# Sequence variants of a minibinder against a HicB-like antitoxin domain protein

The target was a HicB-like antitoxin of toxin-antitoxin system domain-containing protein.

Target sequence: MRKVIQFSIYKGDLYYVAEGINIPVVTQGKTLDELINNLKEALQLFLEDEDLSKYDIQTNPAIIANIELNNLIYA

Starting binder sequence: DKFIERFIMEGPREEVERLLLFIIQRSYEKGIFGREIAEAMMRMVRYYAAADTLESRRHLRTIYRFLERFIERAQ

Predicted complex (target, then binder):
Amino acid sequence: MRKVIQFSIYKGDLYYVAEGINIPVVTQGKTLDELINNLKEALQLFLEDEDLSKYDIQTNPAIIANIELNNLIYA
Amino acid sequence: DKFIERFIMEGPREEVERLLLFIIQRSYEKGIFGREIAEAMMRMVRYYAAADTLESRRHLRTIYRFLERFIERAQ
Repeated sequence: MRKVIQFSIYKGDLYYVAEGINIPVVTQGKTLDELINNLKEALQLFLEDEDLSKYDIQTNPAIIANIELNNLIYA
Repeated sequence: DKFIERFIMEGPREEVERLLLFIIQRSYEKGIFGREIAEAMMRMVRYYAAADTLESRRHLRTIYRFLERFIERAQ
């Protein structure tokens, strides 16, 4: 059975934030690019402790990122 | 670090929760991470501590490992 890895991505007061949905992964970055790099590292740390067979990581892991857009009207 | 990780896996859940919430609060007060990260970690700690399962304890241990990395990078 394939497990889905989901994140919520949003802009906080000073940092972009990524936090996991139903997984204990959280990180931040001053830019979106920095956030994505930090998220990859945080995910790797989490996966080192997990049974990788629960996730189809070797072929195509299902990763869903939910992005909150706060300034869409002004963009 | 090894002692704290063993305590997270084996100690009383309420004491584990209290310890992790304390570390998160102190780290936030020292400016190691922003408010949104602190709030997300505290939500996760409370959620997993209430479950008191082997899986939830592994997740609490993962949160502690993130705390250690945030602290190390802030040096």

All structures and outcomes described here were predicted computationally, and none was measured.

1. Binder change I63->Y was predicted to be unfavorable for binding the target. In the starting design, which served as the template, I63 on helix 4 rested against P24 in a target loop. The candidate could not be placed reliably on the target, possibly because the larger tyrosine did not fit beside the proline.

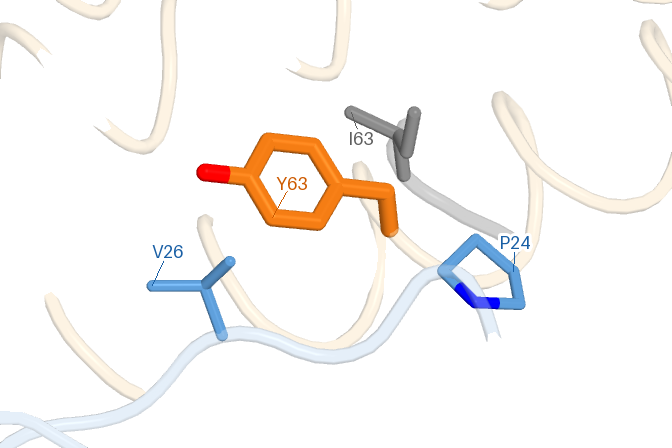
I63->Y near target P24 and V26, with the old side chain in gray, the new one in orange and target residues in blue. Each close-up shows one of several predicted models, with close polar atoms joined by dashes; only those that persist from model to model count as bonds in the text.

2. For E36->D with M44->Y, the predicted binding outlook was negative. On binder helix 3, E36 had lain against target Y10 and G12 and hydrogen-bonded to the D13 backbone, while M44 had touched target P24. No dependable complex emerged. Either the shorter reach of aspartate or the bulk of tyrosine could have been responsible.

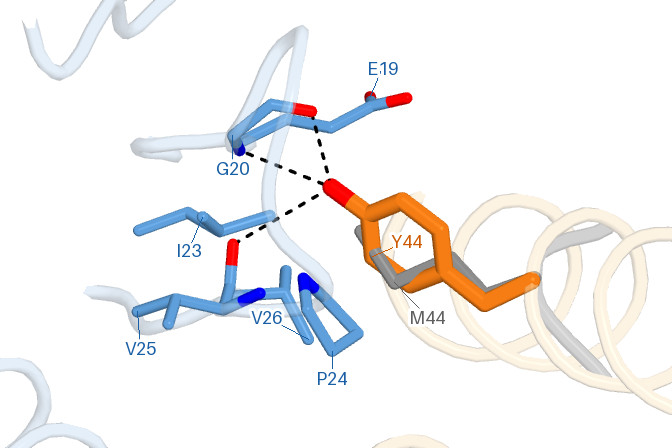
M44->Y with target E19, G20 and I23 through V26.

3. With G34->R, E55->Q, H59->I and F70->L applied, contact with the target was expected to weaken. Only H59, on helix 4, had made a substantial contact, with target P24. Binder G34 had grazed target Q28, binder E55 target K54, and binder F70 target V26 and T27. The candidate's placement was uncertain, and the effects of the changes could not be separated.

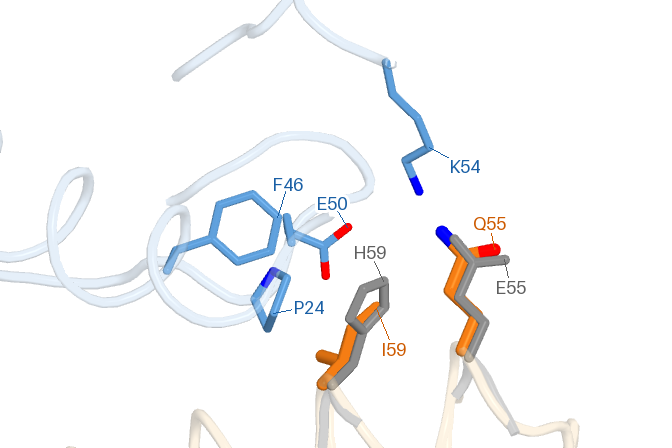
H59->I and E55->Q overlaid on the template's pose, with target P24, F46, E50 and K54.

4. The candidate carrying E36->K, I37->E, R43->V and R73->Y was expected to bind far more weakly than the template, and had no well-defined bound position. Binder I37, on helix 3, had covered target strand residues V26, T27 and Q28, where burying a carboxylate would probably be costly. Replacing R43 and R73 also removed the charges that had formed salt bridges with target E19 and E41, respectively.

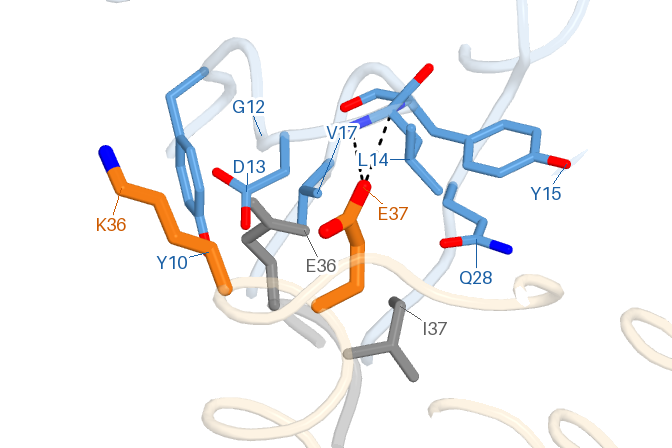
I37->E and E36->K with target residues including Y10, D13, V17 and Q28.

5. When R43->H was applied alone, predicted binding went down. The arginine on helix 3 had paired with E19 on a target strand, and without it the binder found no clear orientation. Histidine is shorter and mostly uncharged at neutral pH, so it probably could not sustain that salt bridge.

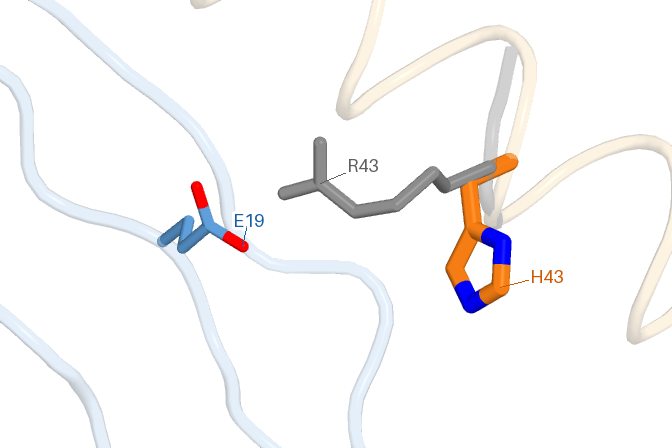
R43->H with target E19.

6. The pair F66->D and R73->V was computed to be affinity-reducing. On binder helix 4, F66 had occupied a hydrophobic patch of target V25, A42 and L45, and R73 had paired with target E41. The new contacts could not be established, but a charge facing that patch and the missing salt bridge were both plausible costs.

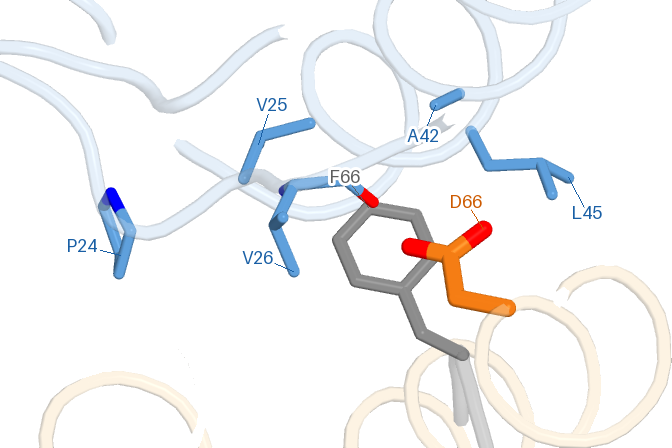
F66->D with target P24, V25, V26, A42 and L45.

7. H59->I on its own was modelled as unfavorable. The binder histidine had leaned on target P24, whereas the isoleucine candidate gave no trustworthy arrangement. A flat ring may suit the proline better than a branched aliphatic group. This change could have contributed to the result for candidate 3.

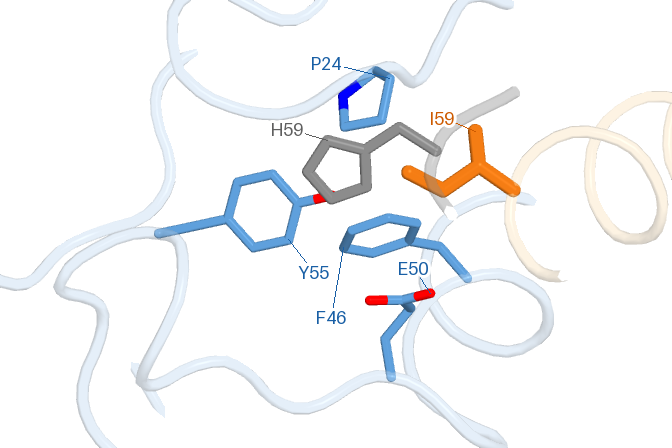
H59->I with target P24, F46, E50 and Y55.

8. The computed binding outlook for A40->V was negative. Binder A40, on helix 3, had only brushed target E19 and V26. The valine candidate did not dock convincingly, which suggested that there was little room for a branched side chain between this helix and the target strands.

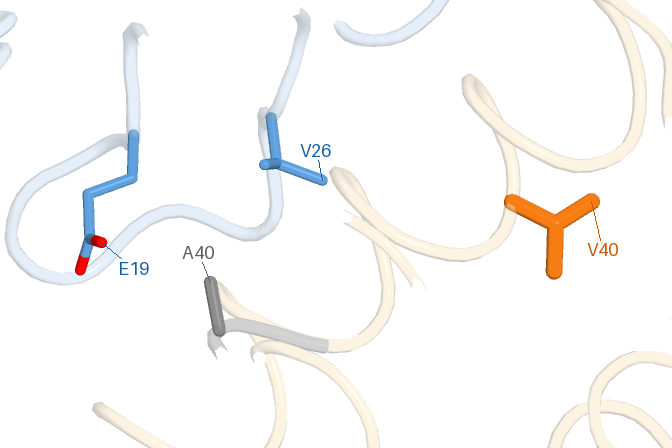
A40->V overlaid on the template's pose, with target E19 and V26.

9. With M44->R, association with the target was predicted to weaken. The helix 3 methionine had provided a nonpolar contact with target P24, and no reliable geometry was obtained for arginine. Its broad, charged guanidinium group may have been hard to accommodate there. The starting design remained the template.

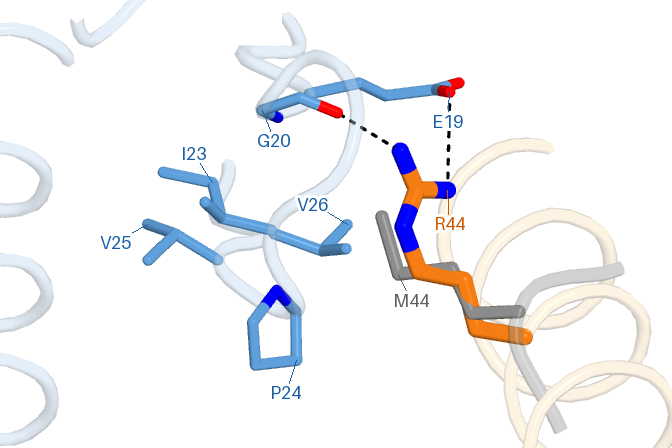
M44->R with target E19, G20 and I23 through V26.

10. The candidate combining F33->Y and I37->L was expected to bind more tightly than the template. Binder loop residue 33 skimmed target Q28 before and after, and L37 kept the contacts with target V26, T27 and Q28. Elsewhere, binder M44 gained packing against target E19 and G20, and binder R58 no longer lay close to the like-charged target K54. Leucine may have fitted the strand or supported helix 3 better, although neither change was tested alone. This candidate became the template.

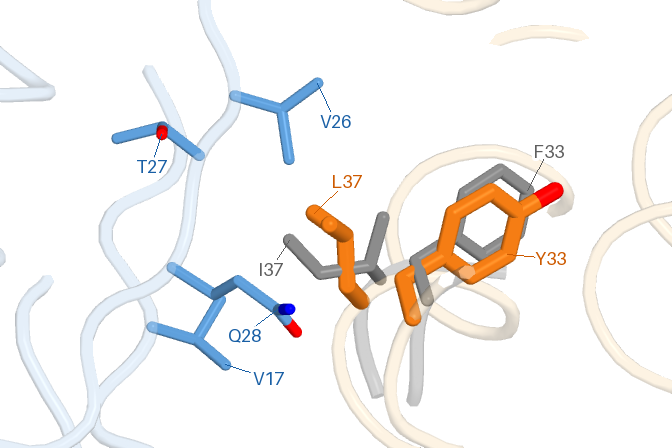
I37->L and F33->Y with target V17, V26, T27 and Q28.

11. When Y33->R, G34->K, R65->K and R69->E were applied, predicted binding fell sharply, leaving no credible bound structure. In the template, Y33 had scarcely met target Q28, but the G34 backbone had hydrogen-bonded to it. Binder R65 and R69 had formed salt bridges with target D49 and E41, respectively. Reversing the charge at position 69 probably introduced repulsion, and losing glycine may have strained the loop.

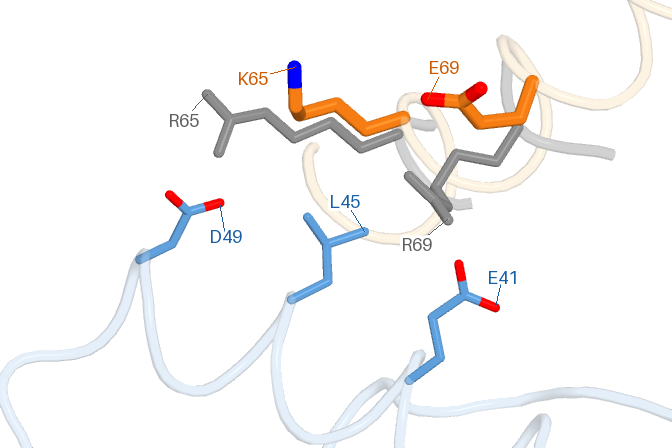
R69->E and R65->K overlaid on the template's pose, with target E41, L45 and D49.

12. Y48->F with R69->N was predicted to be affinity-reducing. On binder helix 3, F48 extended the tyrosine's contact with target P24 to N22 and I23. Binder R61 also gained a salt bridge with target D49, and binder F66 reached target P24 and V26. However, N69 lost the salt bridge to target E41 and only grazed L45, a loss that may have outweighed those gains. Neither change was kept.

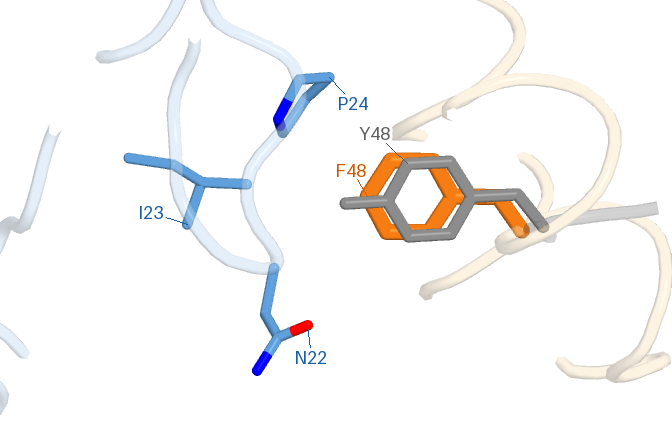
Y48->F with target N22, I23 and P24.

13. F66->I was computed to be favorable. The phenylalanine had contacted target V25, A42 and L45, whereas isoleucine retained only A42, and binder M44 lost its packing against target E19 and G20. In exchange, binder F70 settled onto target T27 and Q28, and binder R61 paired with target D49. The smaller hydrophobic residue may have let helix 4 seat better as a whole. The change was carried into the template.

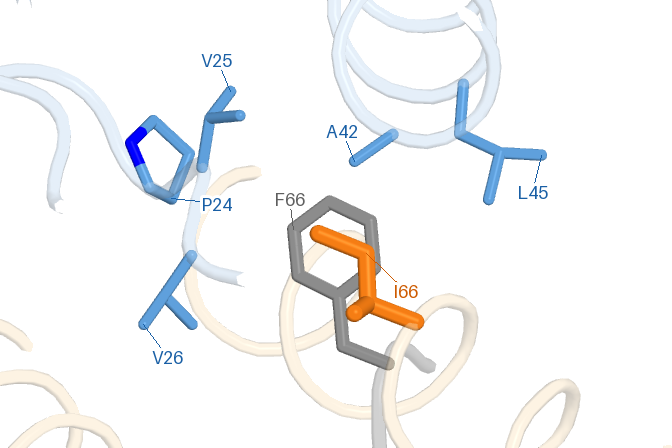
F66->I with target P24, V25, V26, A42 and L45.

14. For M44->L, the predicted binding outlook was strongly negative. Binder M44 had lain across target P24 and V26, while the leucine candidate could not be positioned with any certainty. Because both residues are hydrophobic, shape was the likelier cause: leucine is branched and lacks the reach and flexibility of methionine.

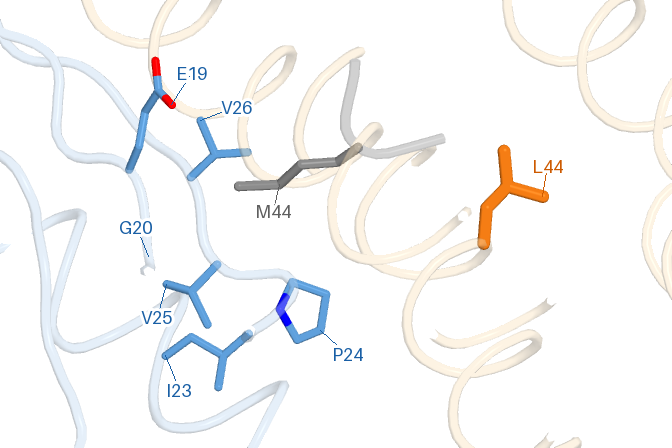
M44->L overlaid on the template's pose, with target E19, G20 and I23 through V26.

15. With M44->K, binding was expected to persist about unchanged. Lysine preserved the contacts with target P24 and V26, added one with E19, and hydrogen-bonded to the backbone of G20 and I23, while binder A40 lost its packing against target E19. Taken with the other replacements at position 44, this suggested that a slender, flexible chain mattered more than neutrality. The template kept methionine.

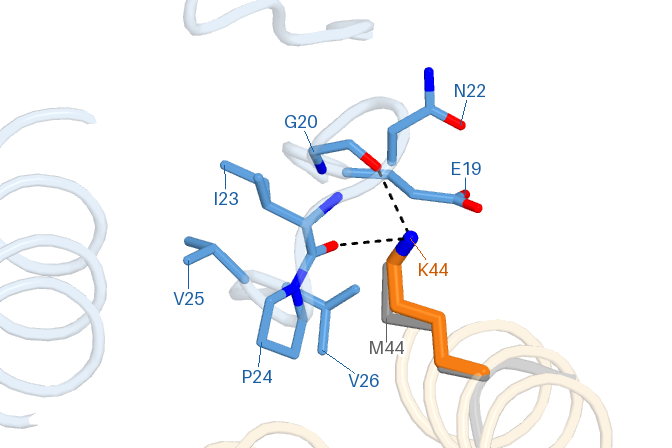
M44->K with target E19, G20 and N22 through V26.

16. The candidate with L37->A and R43->V was predicted to bind much more weakly than the template, and its binding mode was unresolved. Alanine removed most of the side chain that had covered target V26, T27 and Q28, and valine could not form the salt bridge with target E19. Helix 3 thus probably lost both nonpolar and charged support on the target strands.

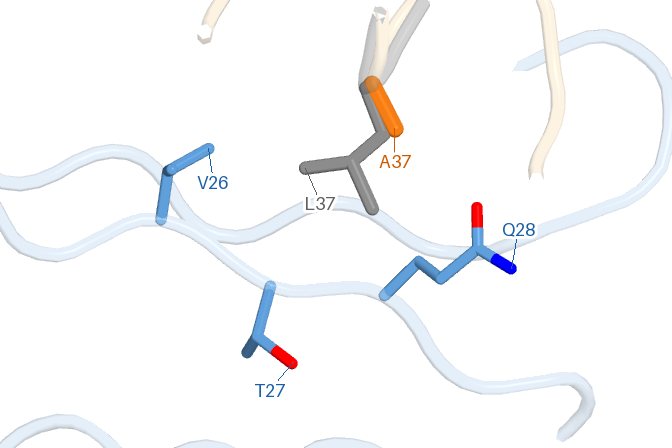
L37->A overlaid on the template's pose, with target V26, T27 and Q28.

17. When D1->S, R6->E, Y33->I and R58->K were applied, predicted binding went up. Binder positions 1 and 6, at the N-terminus and on helix 1, had no consistent target contact in either form. Position 33 remained marginally in touch with target Q28, and position 58 went from brushing target D49 and E50 to brushing D49 alone. Binder R73 lost a hydrogen bond to target N38. The contacts did not explain the gain. All four changes entered the template.

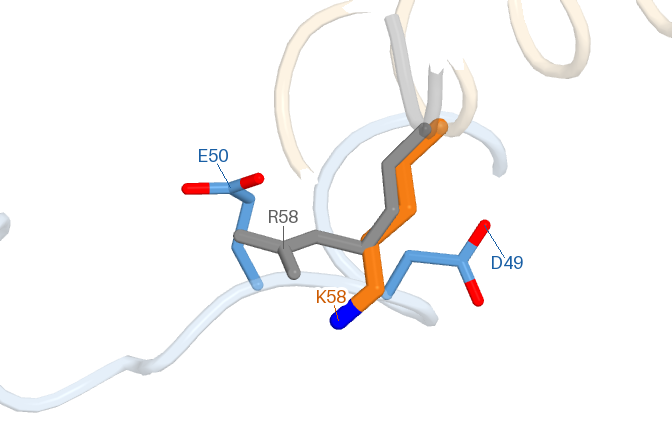
R58->K with target D49 and E50.

18. R65->P with F70->L was modelled as affinity-reducing. Binder position 65 exchanged its salt bridge with target D49 for a glancing contact with L45, and proline may also have distorted helix 4. Where F70 had pressed against target T27 and Q28, leucine only skimmed T27 and N38. Binder I32 gained a backbone hydrogen bond to target Q28, binder I33 packed against that residue, and binder R73 regained its bond to target N38, but these apparently did not compensate.

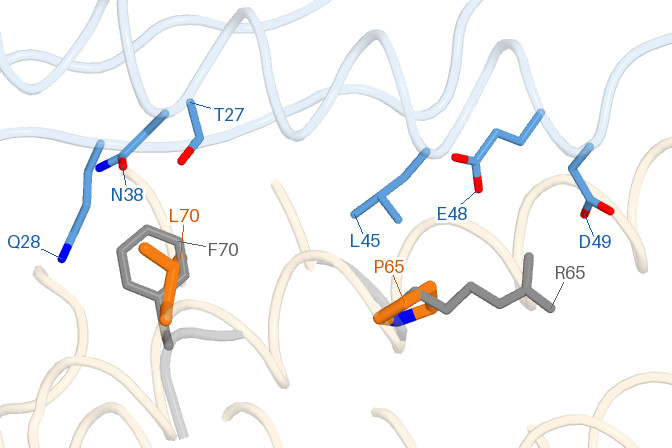
F70->L and R65->P with target T27, Q28, N38, L45, E48 and D49.

19. E36->M was predicted to be unfavorable. Methionine retained the packing against target Y10 and G12 and removed the like-charge pairing with D13, but lost the hydrogen bond to the D13 backbone. Binder M44 gained a contact with target E19. The hydrogen bond appeared to be worth more than the relief from repulsion, and E36 was retained.

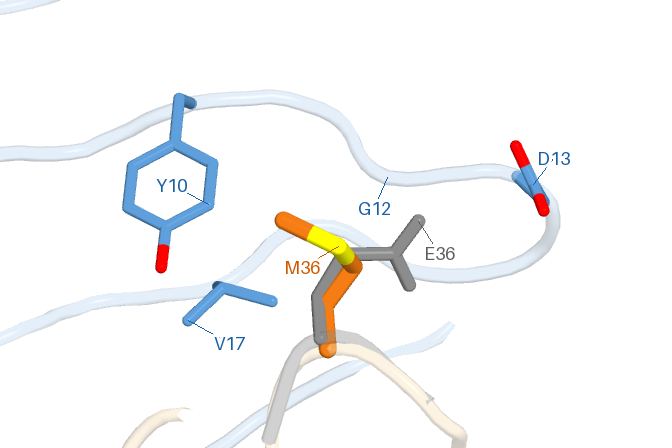
E36->M with target Y10, G12, D13 and V17.

The best design overall was candidate 17, which carried D1->S, R6->E, F33->I, I37->L, R58->K and F66->I relative to the start. It was predicted to bind far better than the starting design, and its interface was modelled with confidence.

Final binder sequence: SKFIEEFIMEGPREEVERLLLFIIQRSYEKGIIGRELAEAMMRMVRYYAAADTLESRKHLRTIYRILERFIERAQ

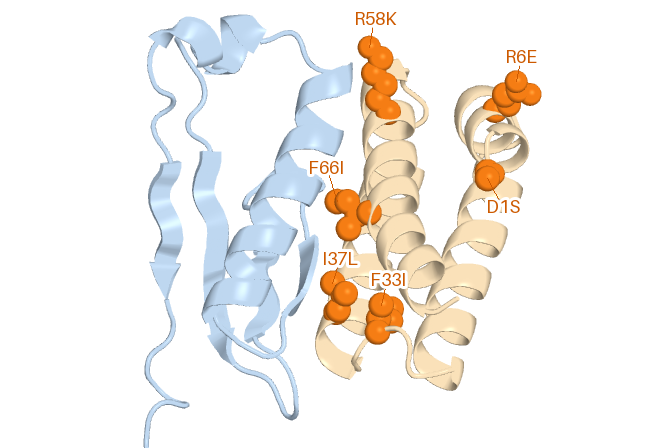
The whole final complex, with the target in pale blue, the binder in pale orange and the side chains that differ from the start as orange spheres.

The predictions favored a binder whose helices 3 and 4 covered target P24 through Q28 with closely fitting, largely nonpolar side chains. Binder M44, Y48, H59, T62 and I63 surrounded the proline, while L37, M41 and F70 covered the adjoining strand. Single changes supported a small residue at binder position 40, slender methionine or lysine at 44, histidine at 59, and isoleucine over an aromatic ring at 63 and 66. Support for leucine at 37 and phenylalanine at 70 came from combined changes and was less certain.

Around this core, the predictions favored positive charges facing the target's acidic residues: binder R43 at target E19, binder R61 and R65 at target D49, and binder R69 and R73 at target E41. Of these, only R43 was tested alone. They also favored glutamate at binder position 36 for its apparent role in bonding to the target D13 backbone, and the best design kept G34, whose backbone bonded to target Q28. The features to avoid were added bulk at binder positions 40 and 63, branched or broad side chains at 44, and loss of arginine at 43. On the weaker evidence of combined changes, so were acidic residues at 37, 66 or 69, alanine at 37, and proline within helix 4.